The target is the peptidase C39 domain of FapD, a probable functional amyloid protease from Pseudomonas fluorescens.

Target sequence: QKTDFSCGAAALATILRQAYWLDVDEEHVIKGMLVNADQDLVRTQGFSMLDMKRYLESIGMRARGYKIGPDTLLTVKIPVVVLVEIRGYKHFVVMQRAEKDWVYIGDPVLGNKRLSRDDFLAGWNGIVFAV

Starting nanobody (VHH), numbered sequentially along the chain: QVQLVESGGGLVQPGGSLRLSCVASGFTFSRKPSIILGWFRQAPGKEREGLSLISAAGGPDTSYSDSVKGRFTISRDNAKNTVYLQMNSLKPEDTAVYYCVAFDIGKGRVDSYWGQGTQVTVSS

In silico complex, binder last:
């Protein structure tokens, strides 16, 4: 199992800067998440959505994960964080929008790109994390 | 071999202050931008609780848990390879073993290194 531990923090920092105009960078988010995280789990598995939720609550924001189906994904109108597994690598990315054939993401490592709907759905656990 | 050695713990009366120090060896703060330093504590019968974190290099970016904001201050001295926790307005609830930690985030995962801990006891 491989997880890019920092990608969730980068995705959150992007949303917080761009949608909420907060002066935070990835490192601010990492430190905020680490202080409350289960250290053995972060070391072996990376950050979870629970770690992201705890951090956001600590700065006075609300966040929630929603389990949704593939058709409901098309109705998401705000950027959200999703966890996608591609080639054995779990990666938090910002989903910017979904269309019938393509899902558009901001990848903290690879930049803006798109995935085919089938590729996205194959690696996605059905949860969107809304800030 | 990364090692962290805490000092400065002890017995103090409520309302008092202590300054903990943690000297690191096996790496140099200024050469390791991937290192985040900090302090955790564990009281008897409780889970380990994060207190404060600071980047080892670069600007003085810090984070605090709500339980200690305004009372505790983290700082570092890179020339001495040392991180500090200034603890003011101490309460009996602050009684715990205090641990220095270094998180290395530069390998696509979080590695952690812990000191052996220093006891702080706040009692009249």
């Amino acid at each position: 199992q491989k997880t890019d531990f920092s990608c969730g923090a980068a995705a959150l920092a992007t949303i917080l800067r761009q949608a909420y105009w907060l002066d935070v960078d990835e490192e601010h988010v990492i430190k905020g998440m680490l202080v409350n995280a289960d250290q053995d789990l972060v070391r072996t598995q990376g950050f979870s959505m629970l770690d992201m939720k705890r951090y956001l609550e600590s700065i006075g924001m609300r966040a929630r994960g929603y389990k949704i189906g593939p058709d409901t994904l098309l109705t998401v109108k705000i950027p959200v964080v999703v966890l996608v597994e591609i080639r054995g690598y779990k990666h938090f990315v910002v989903m910017q929008r979904a269309e019938k054939d393509w899902v558009y993401i901001g990848d903290p490592v690879l930049g803006n790109k798109r995935l085919s709907r089938d590729d996205f759905l194959a690696g996605w656990n059905g949860i969107v994390f809304a800030v | 071999q990364v090692q962290l050695v805490e000092s400065g713990g002890g017995l103090v009366q409520p309302g008092g202050s202590l300054r903990l120090s943690c000297v690191a060896s096996g790496f140099t703060f200024s050469r390791k931008p991937s290192i985040i330093l900090g302090w955790f504590r564990q009281a008897p019968g409780k889970e380990r609780e994060g207190l404060s974190l600071i980047s080892a290099a670069g600007g003085p970016d810090t984070s605090y848990s709500d339980s200690v904001k305004g009372r505790f201050t983290i700082s570092r001295d890179n020339a001495k390879n040392t991180v500090y926790l200034q603890m003011n307005s101490l309460k009996p609830e602050d009684t715990a073993v205090y641990y220095c930690v270094a998180f290395d985030i530069g390998k696509g995962r979080v590695d952690s290194y812990w000191g052996q801990g220093t006891q702080v006891t706040v009692s009249s």

All structures and binding effects described here come from computation, and none has been measured.

## Variant 1: S55D

Swapping S55 in the binder's CDR2 for aspartate is predicted to be neutral. The serine hydrogen-bonds to target E27 and K31. Aspartate forms a salt bridge with K31 but also puts a negative charge beside E27, so gain and penalty may cancel. Binder W114 also loses touch with target Q39. The starting design remains the template, the best design so far, on which the next swap is made.

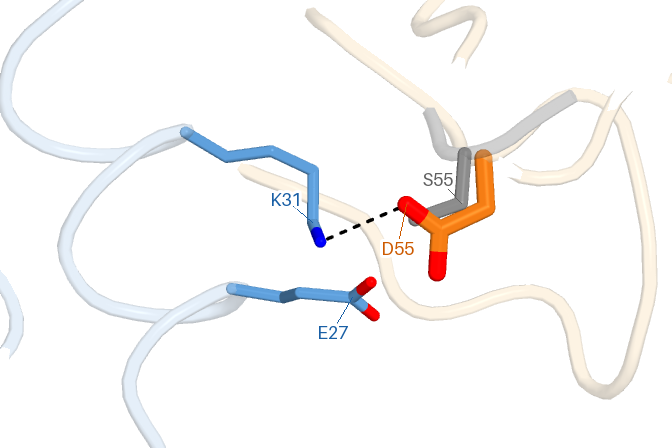
S55D beside target E27 and K31, with the old side chain in gray, the new one in orange and target residues in blue. The close-ups each come from a single predicted structure, whose polar contacts are dashed; the text goes by what most predictions agree on, which may be fewer bonds.

## Variant 2: D61F

With D61F, also in CDR2, the nanobody is expected to be a weaker binder. In the template D61 lies near target D25, so removing its charge might seem helpful. However, the phenylalanine variant cannot be placed reliably on the target. A bulky ring may suit this polar patch poorly, though there are no new contacts to confirm that.

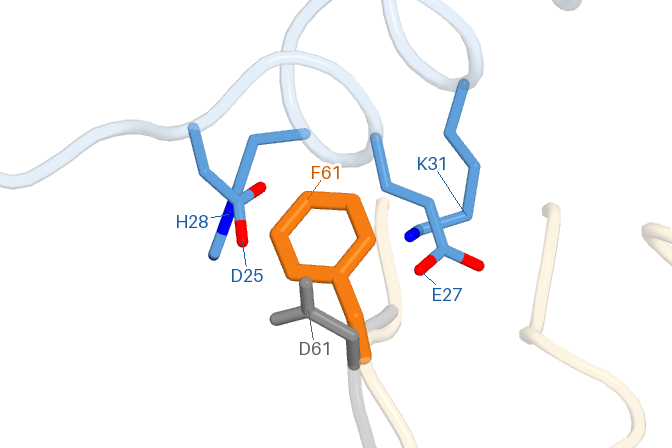
D61F laid onto the template's pose, with target D25, E27, H28 and K31.

## Variant 3: D61Q

Glutamine at the same position underperforms badly in silico. It removes the charge near target D25 while staying polar, yet no dependable binding pose emerges. Taken with D61F, this suggests that the aspartate contributes something that outweighs the apparent repulsion.

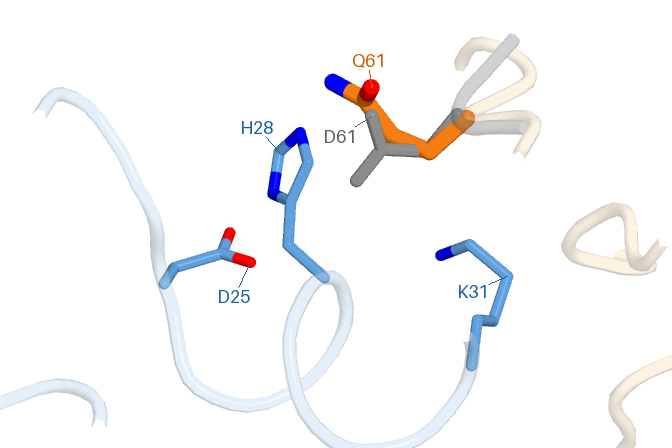
D61Q superimposed on the template's pose, near target D25, H28 and K31.

## Variant 4: F103V

The CDR3 swap F103V is predicted to be strongly deleterious. The phenylalanine rests against target L34 and Q39, whereas with valine the binding geometry is uncertain. A short, branched side chain probably cannot fill the space the ring covers.

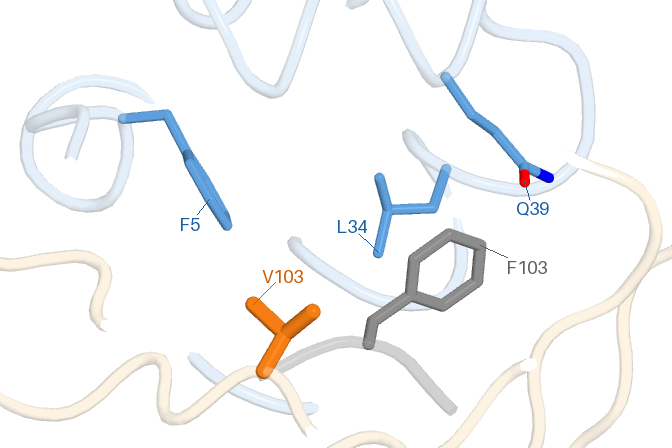
F103V with target F5, L34 and Q39.

## Variant 5: T62Q

The modelled interaction gets weaker with T62Q in CDR2. The threonine only grazes target K31, and the glutamine variant has no trustworthy pose. So marginal a contact does not explain the loss. The template is still the starting design.

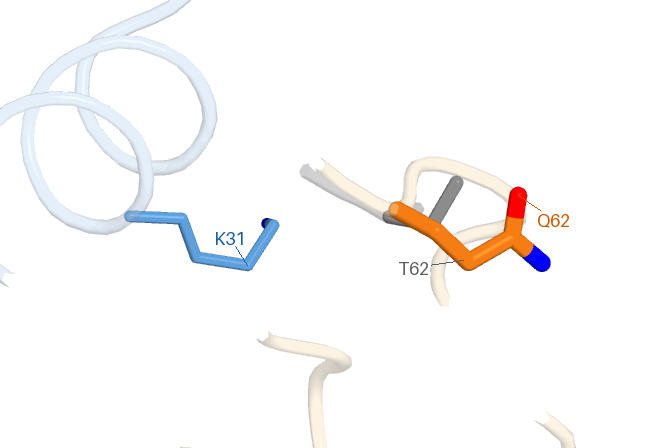
T62Q laid onto the template's pose, next to target K31.

## Variant 6: V110F

V110F, in CDR3, outperforms the template by a wide margin in silico. Valine reaches target F5 and V42, while phenylalanine keeps those and extends to L34, Q39 and R43. The likely benefit is fuller coverage of a patch formed by hydrophobic residues and the carbon-rich stems of polar ones.

Elsewhere, binder S63 and K69 gain hydrogen bonds to the target backbone at K31 and S58 respectively, and binder F40 loses contact with target Q39. This variant becomes the template.

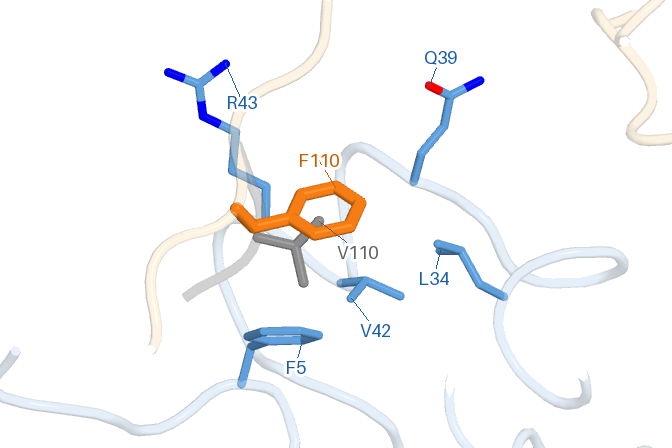
V110F among target F5, L34, Q39, V42 and R43.

## Variant 7: K32S

Predicted binding is about the same after K32S in CDR1. Neither lysine nor serine holds a lasting contact with the target, which fits the result. Binder F40 regains its contact with target Q39 to no evident benefit, and the swap is not kept.

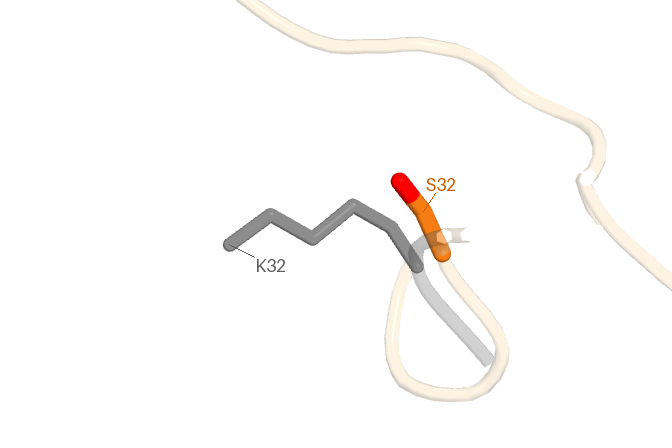
K32S, with no target residue close enough to be drawn.

## Variant 8: L53I

L53I in CDR2 is predicted to bind much worse. Leucine lies against K31, L34 and V35 on a target helix, but isoleucine retains only K31. Nearby binder residues suffer too: S55 and S63 lose their hydrogen bonds to target K31, and D61 stops packing against target H28.

The side chains are the same size, but isoleucine branches closer to the backbone. That difference in shape plausibly disturbs how this whole stretch sits on the helix.

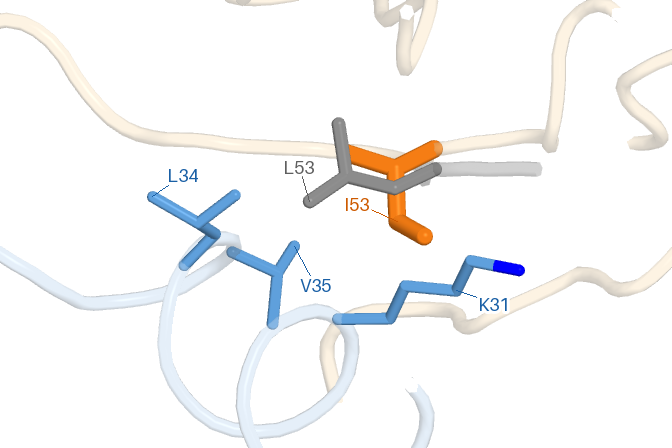
L53I facing target K31, L34 and V35.

## Variant 9: G108S

The CDR3 swap G108S comes out neutral in silico. Glycine brushes target Q1, T3 and F5, and serine makes similarly faint contact with T3 and D4, as if at the rim of the interface. Around target Q39, binder F40 gains contact while F110 and W114 lose it. The template keeps its glycine.

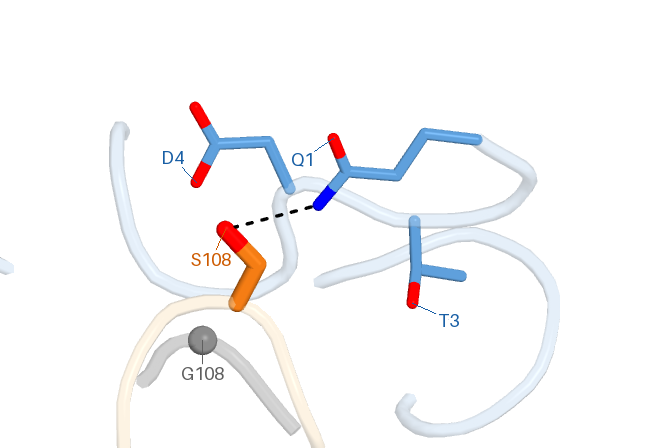
G108S near target Q1, T3 and D4.

## Variant 10: I105T

I105T, also in CDR3, leaves the modelled interaction essentially unchanged. Both side chains touch target F5, so the smaller, more polar threonine seems to offer enough surface. Binder F40 picks up target Q39 as F110 lets go of it, and the hydrogen bond from binder K69 to target S58 disappears. The swap is not carried forward.

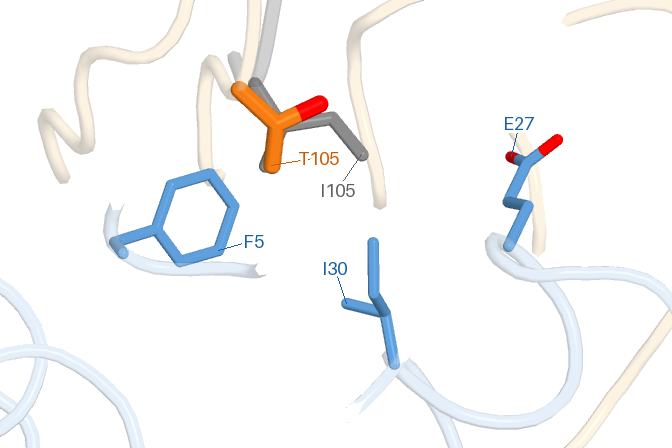
I105T with target F5, E27 and I30.

## Variant 11: D61N

Back in CDR2, D61N is predicted to be deleterious. In the current template, D61 hydrogen-bonds to target H28, lies against H28 and K31, and forms a salt bridge with K31. Asparagine preserves the H28 interactions but loses those with K31.

Since the shape hardly changes, the missing charge is the likeliest cause, which would also fit D61F and D61Q. Other contacts shift as well: binder F40 and I105 gain target Q39 and I30 respectively, while binder K69 loses target S58 and F110 loses Q39. The aspartate stays.

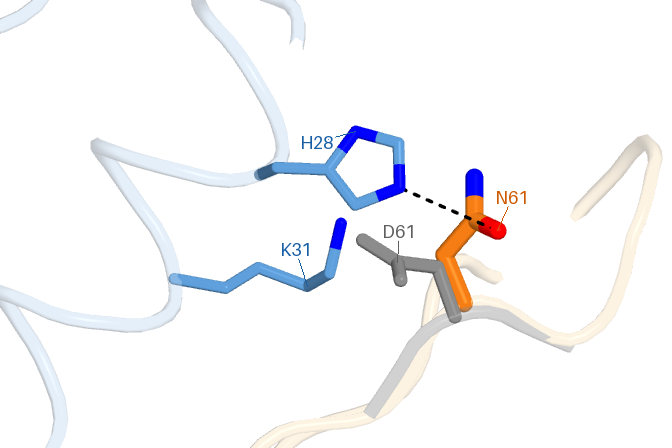
D61N beside target H28 and K31.

## Variant 12: F110M

F110M in CDR3 is expected to give a stronger binder. Methionine meets the same target residues as phenylalanine: F5, L34, Q39, V42 and R43. Its flexible chain may follow that surface more closely than a rigid ring, but the contacts alone do not account for the gain.

Nor do the changes elsewhere, as binder E47 now sits near the like-charged target D38 and binder K69 loses its hydrogen bond to target S58. The methionine variant is the new template.

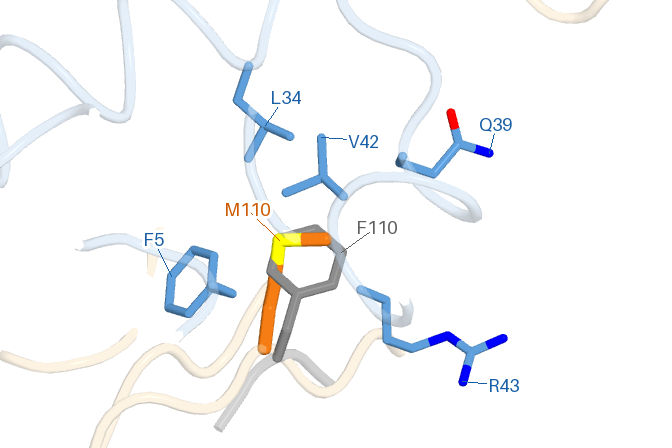
F110M among target F5, L34, Q39, V42 and R43.

## Variant 13: L53E

The modelled interaction gets far weaker with L53E in CDR2. Where leucine sits against target K31, L34 and V35, glutamate yields no reliable pose. Pairing with K31 might look attractive, but the cost of burying a charge against L34 and V35 probably dominates.

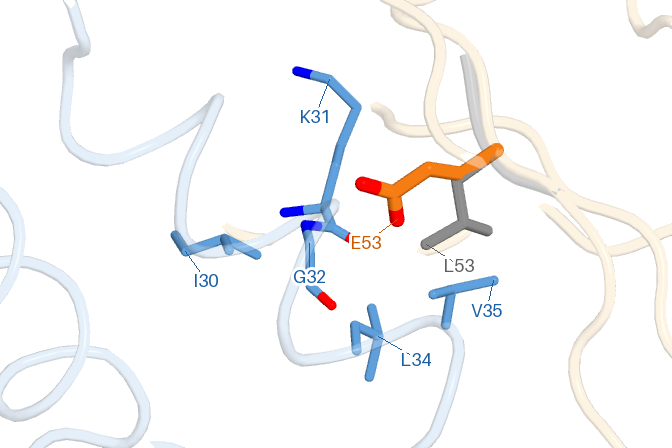
L53E laid onto the template's pose, with target I30, K31, G32, L34 and V35.

## Variant 14: L53I

Made on the M110 template, L53I again underperforms severely in silico. This time isoleucine holds target K31 and V35 but still misses L34. Binder S55 loses its hydrogen bonds to target E27 and K31, and D61 no longer presses against target H28, although F40 gains target Q39. In both backgrounds, losing L34 goes with disrupted CDR2 contacts, supporting the inference that leucine's shape matters.

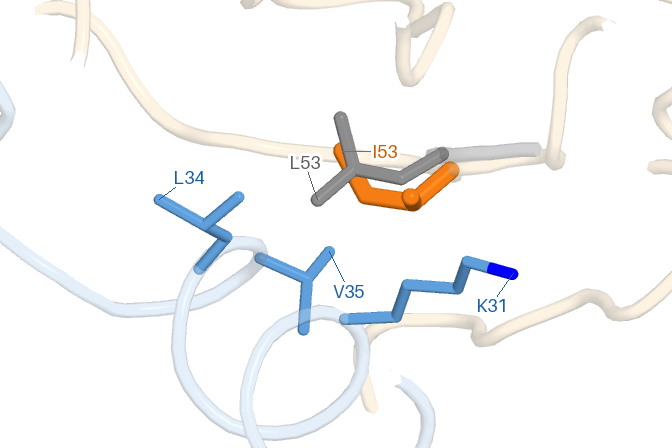
L53I on the M110 template, with target K31, L34 and V35.

## Variant 15: G106R

G106R in CDR3 is predicted to be highly deleterious. Neither residue engages the target consistently, so direct contacts offer no explanation. Binder M110 does lose target L34, hinting at a change in loop shape. Glycine may allow a backbone conformation that arginine cannot easily adopt, and the template retains it.

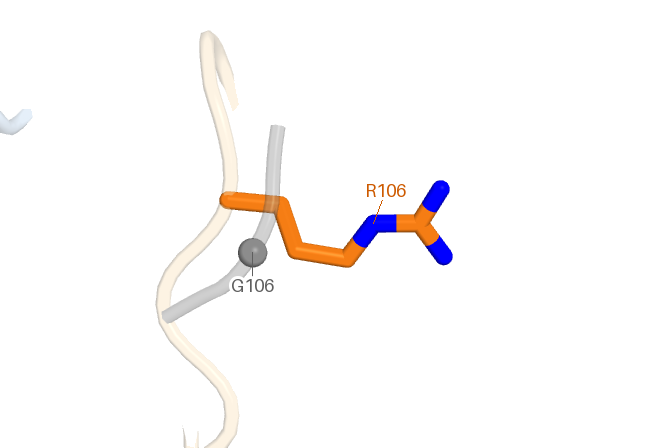
G106R, with no target residue near enough to show.

## Variant 16: M110D

With M110D in CDR3, the nanobody is expected to be a much weaker binder. Methionine covers target F5, L34, Q39, V42 and R43, while the aspartate variant cannot be positioned with confidence. Even with R43 nearby, a short, charged side chain seems a poor match for this largely nonpolar patch.

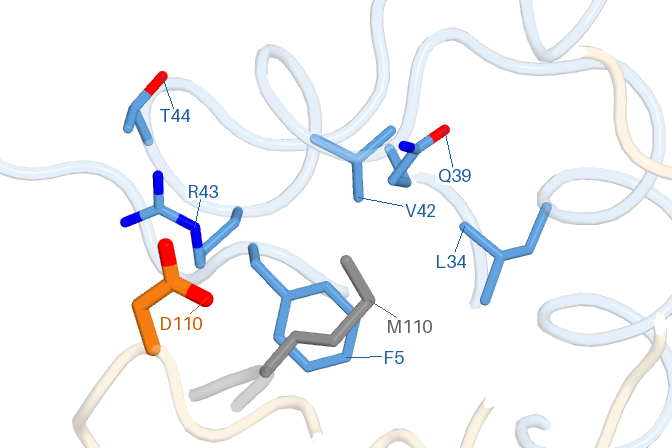
M110D superimposed on the template's pose, with target F5, L34, Q39, V42, R43 and T44.

## What the predictions favor

The best design overall differs from the start only by V110M, reached through V110F and then F110M. It is predicted to bind far better than the start, with moderate confidence in the modelled interface.

Final sequence: QVQLVESGGGLVQPGGSLRLSCVASGFTFSRKPSIILGWFRQAPGKEREGLSLISAAGGPDTSYSDSVKGRFTISRDNAKNTVYLQMNSLKPEDTAVYYCVAFDIGKGRMDSYWGQGTQVTVSS

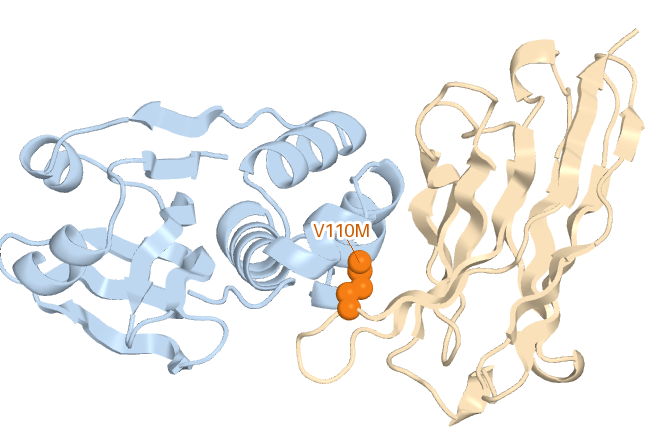
The final complex, with the target in pale blue, the binder in pale orange and the changed side chain, M110, as orange spheres.

In CDR3, the predictions favor a long hydrophobic side chain at binder position 110, spanning target F5, L34, Q39, V42 and R43. Methionine leads, phenylalanine follows and valine is well behind. F103 appears to need its bulk against target L34 and Q39, and position 106 does far better as glycine than as arginine.

In CDR2, they favor leucine at 53 against target K31, L34 and V35, and aspartate at 61 to engage target H28 and K31. Binder S55 adds hydrogen bonds to target E27 and K31, and T62 is preferred over glutamine. Binder I36 and S63 also contact target K31, and W114 contacts Q39, though none of these is varied here.

S55D, K32S, I105T and G108S are tolerated without a predicted gain. The changes to avoid, according to the models, are acidic residues at 53 or 110, isoleucine at 53, shrinking F103 to valine, arginine at 106 and removing the negative charge at 61.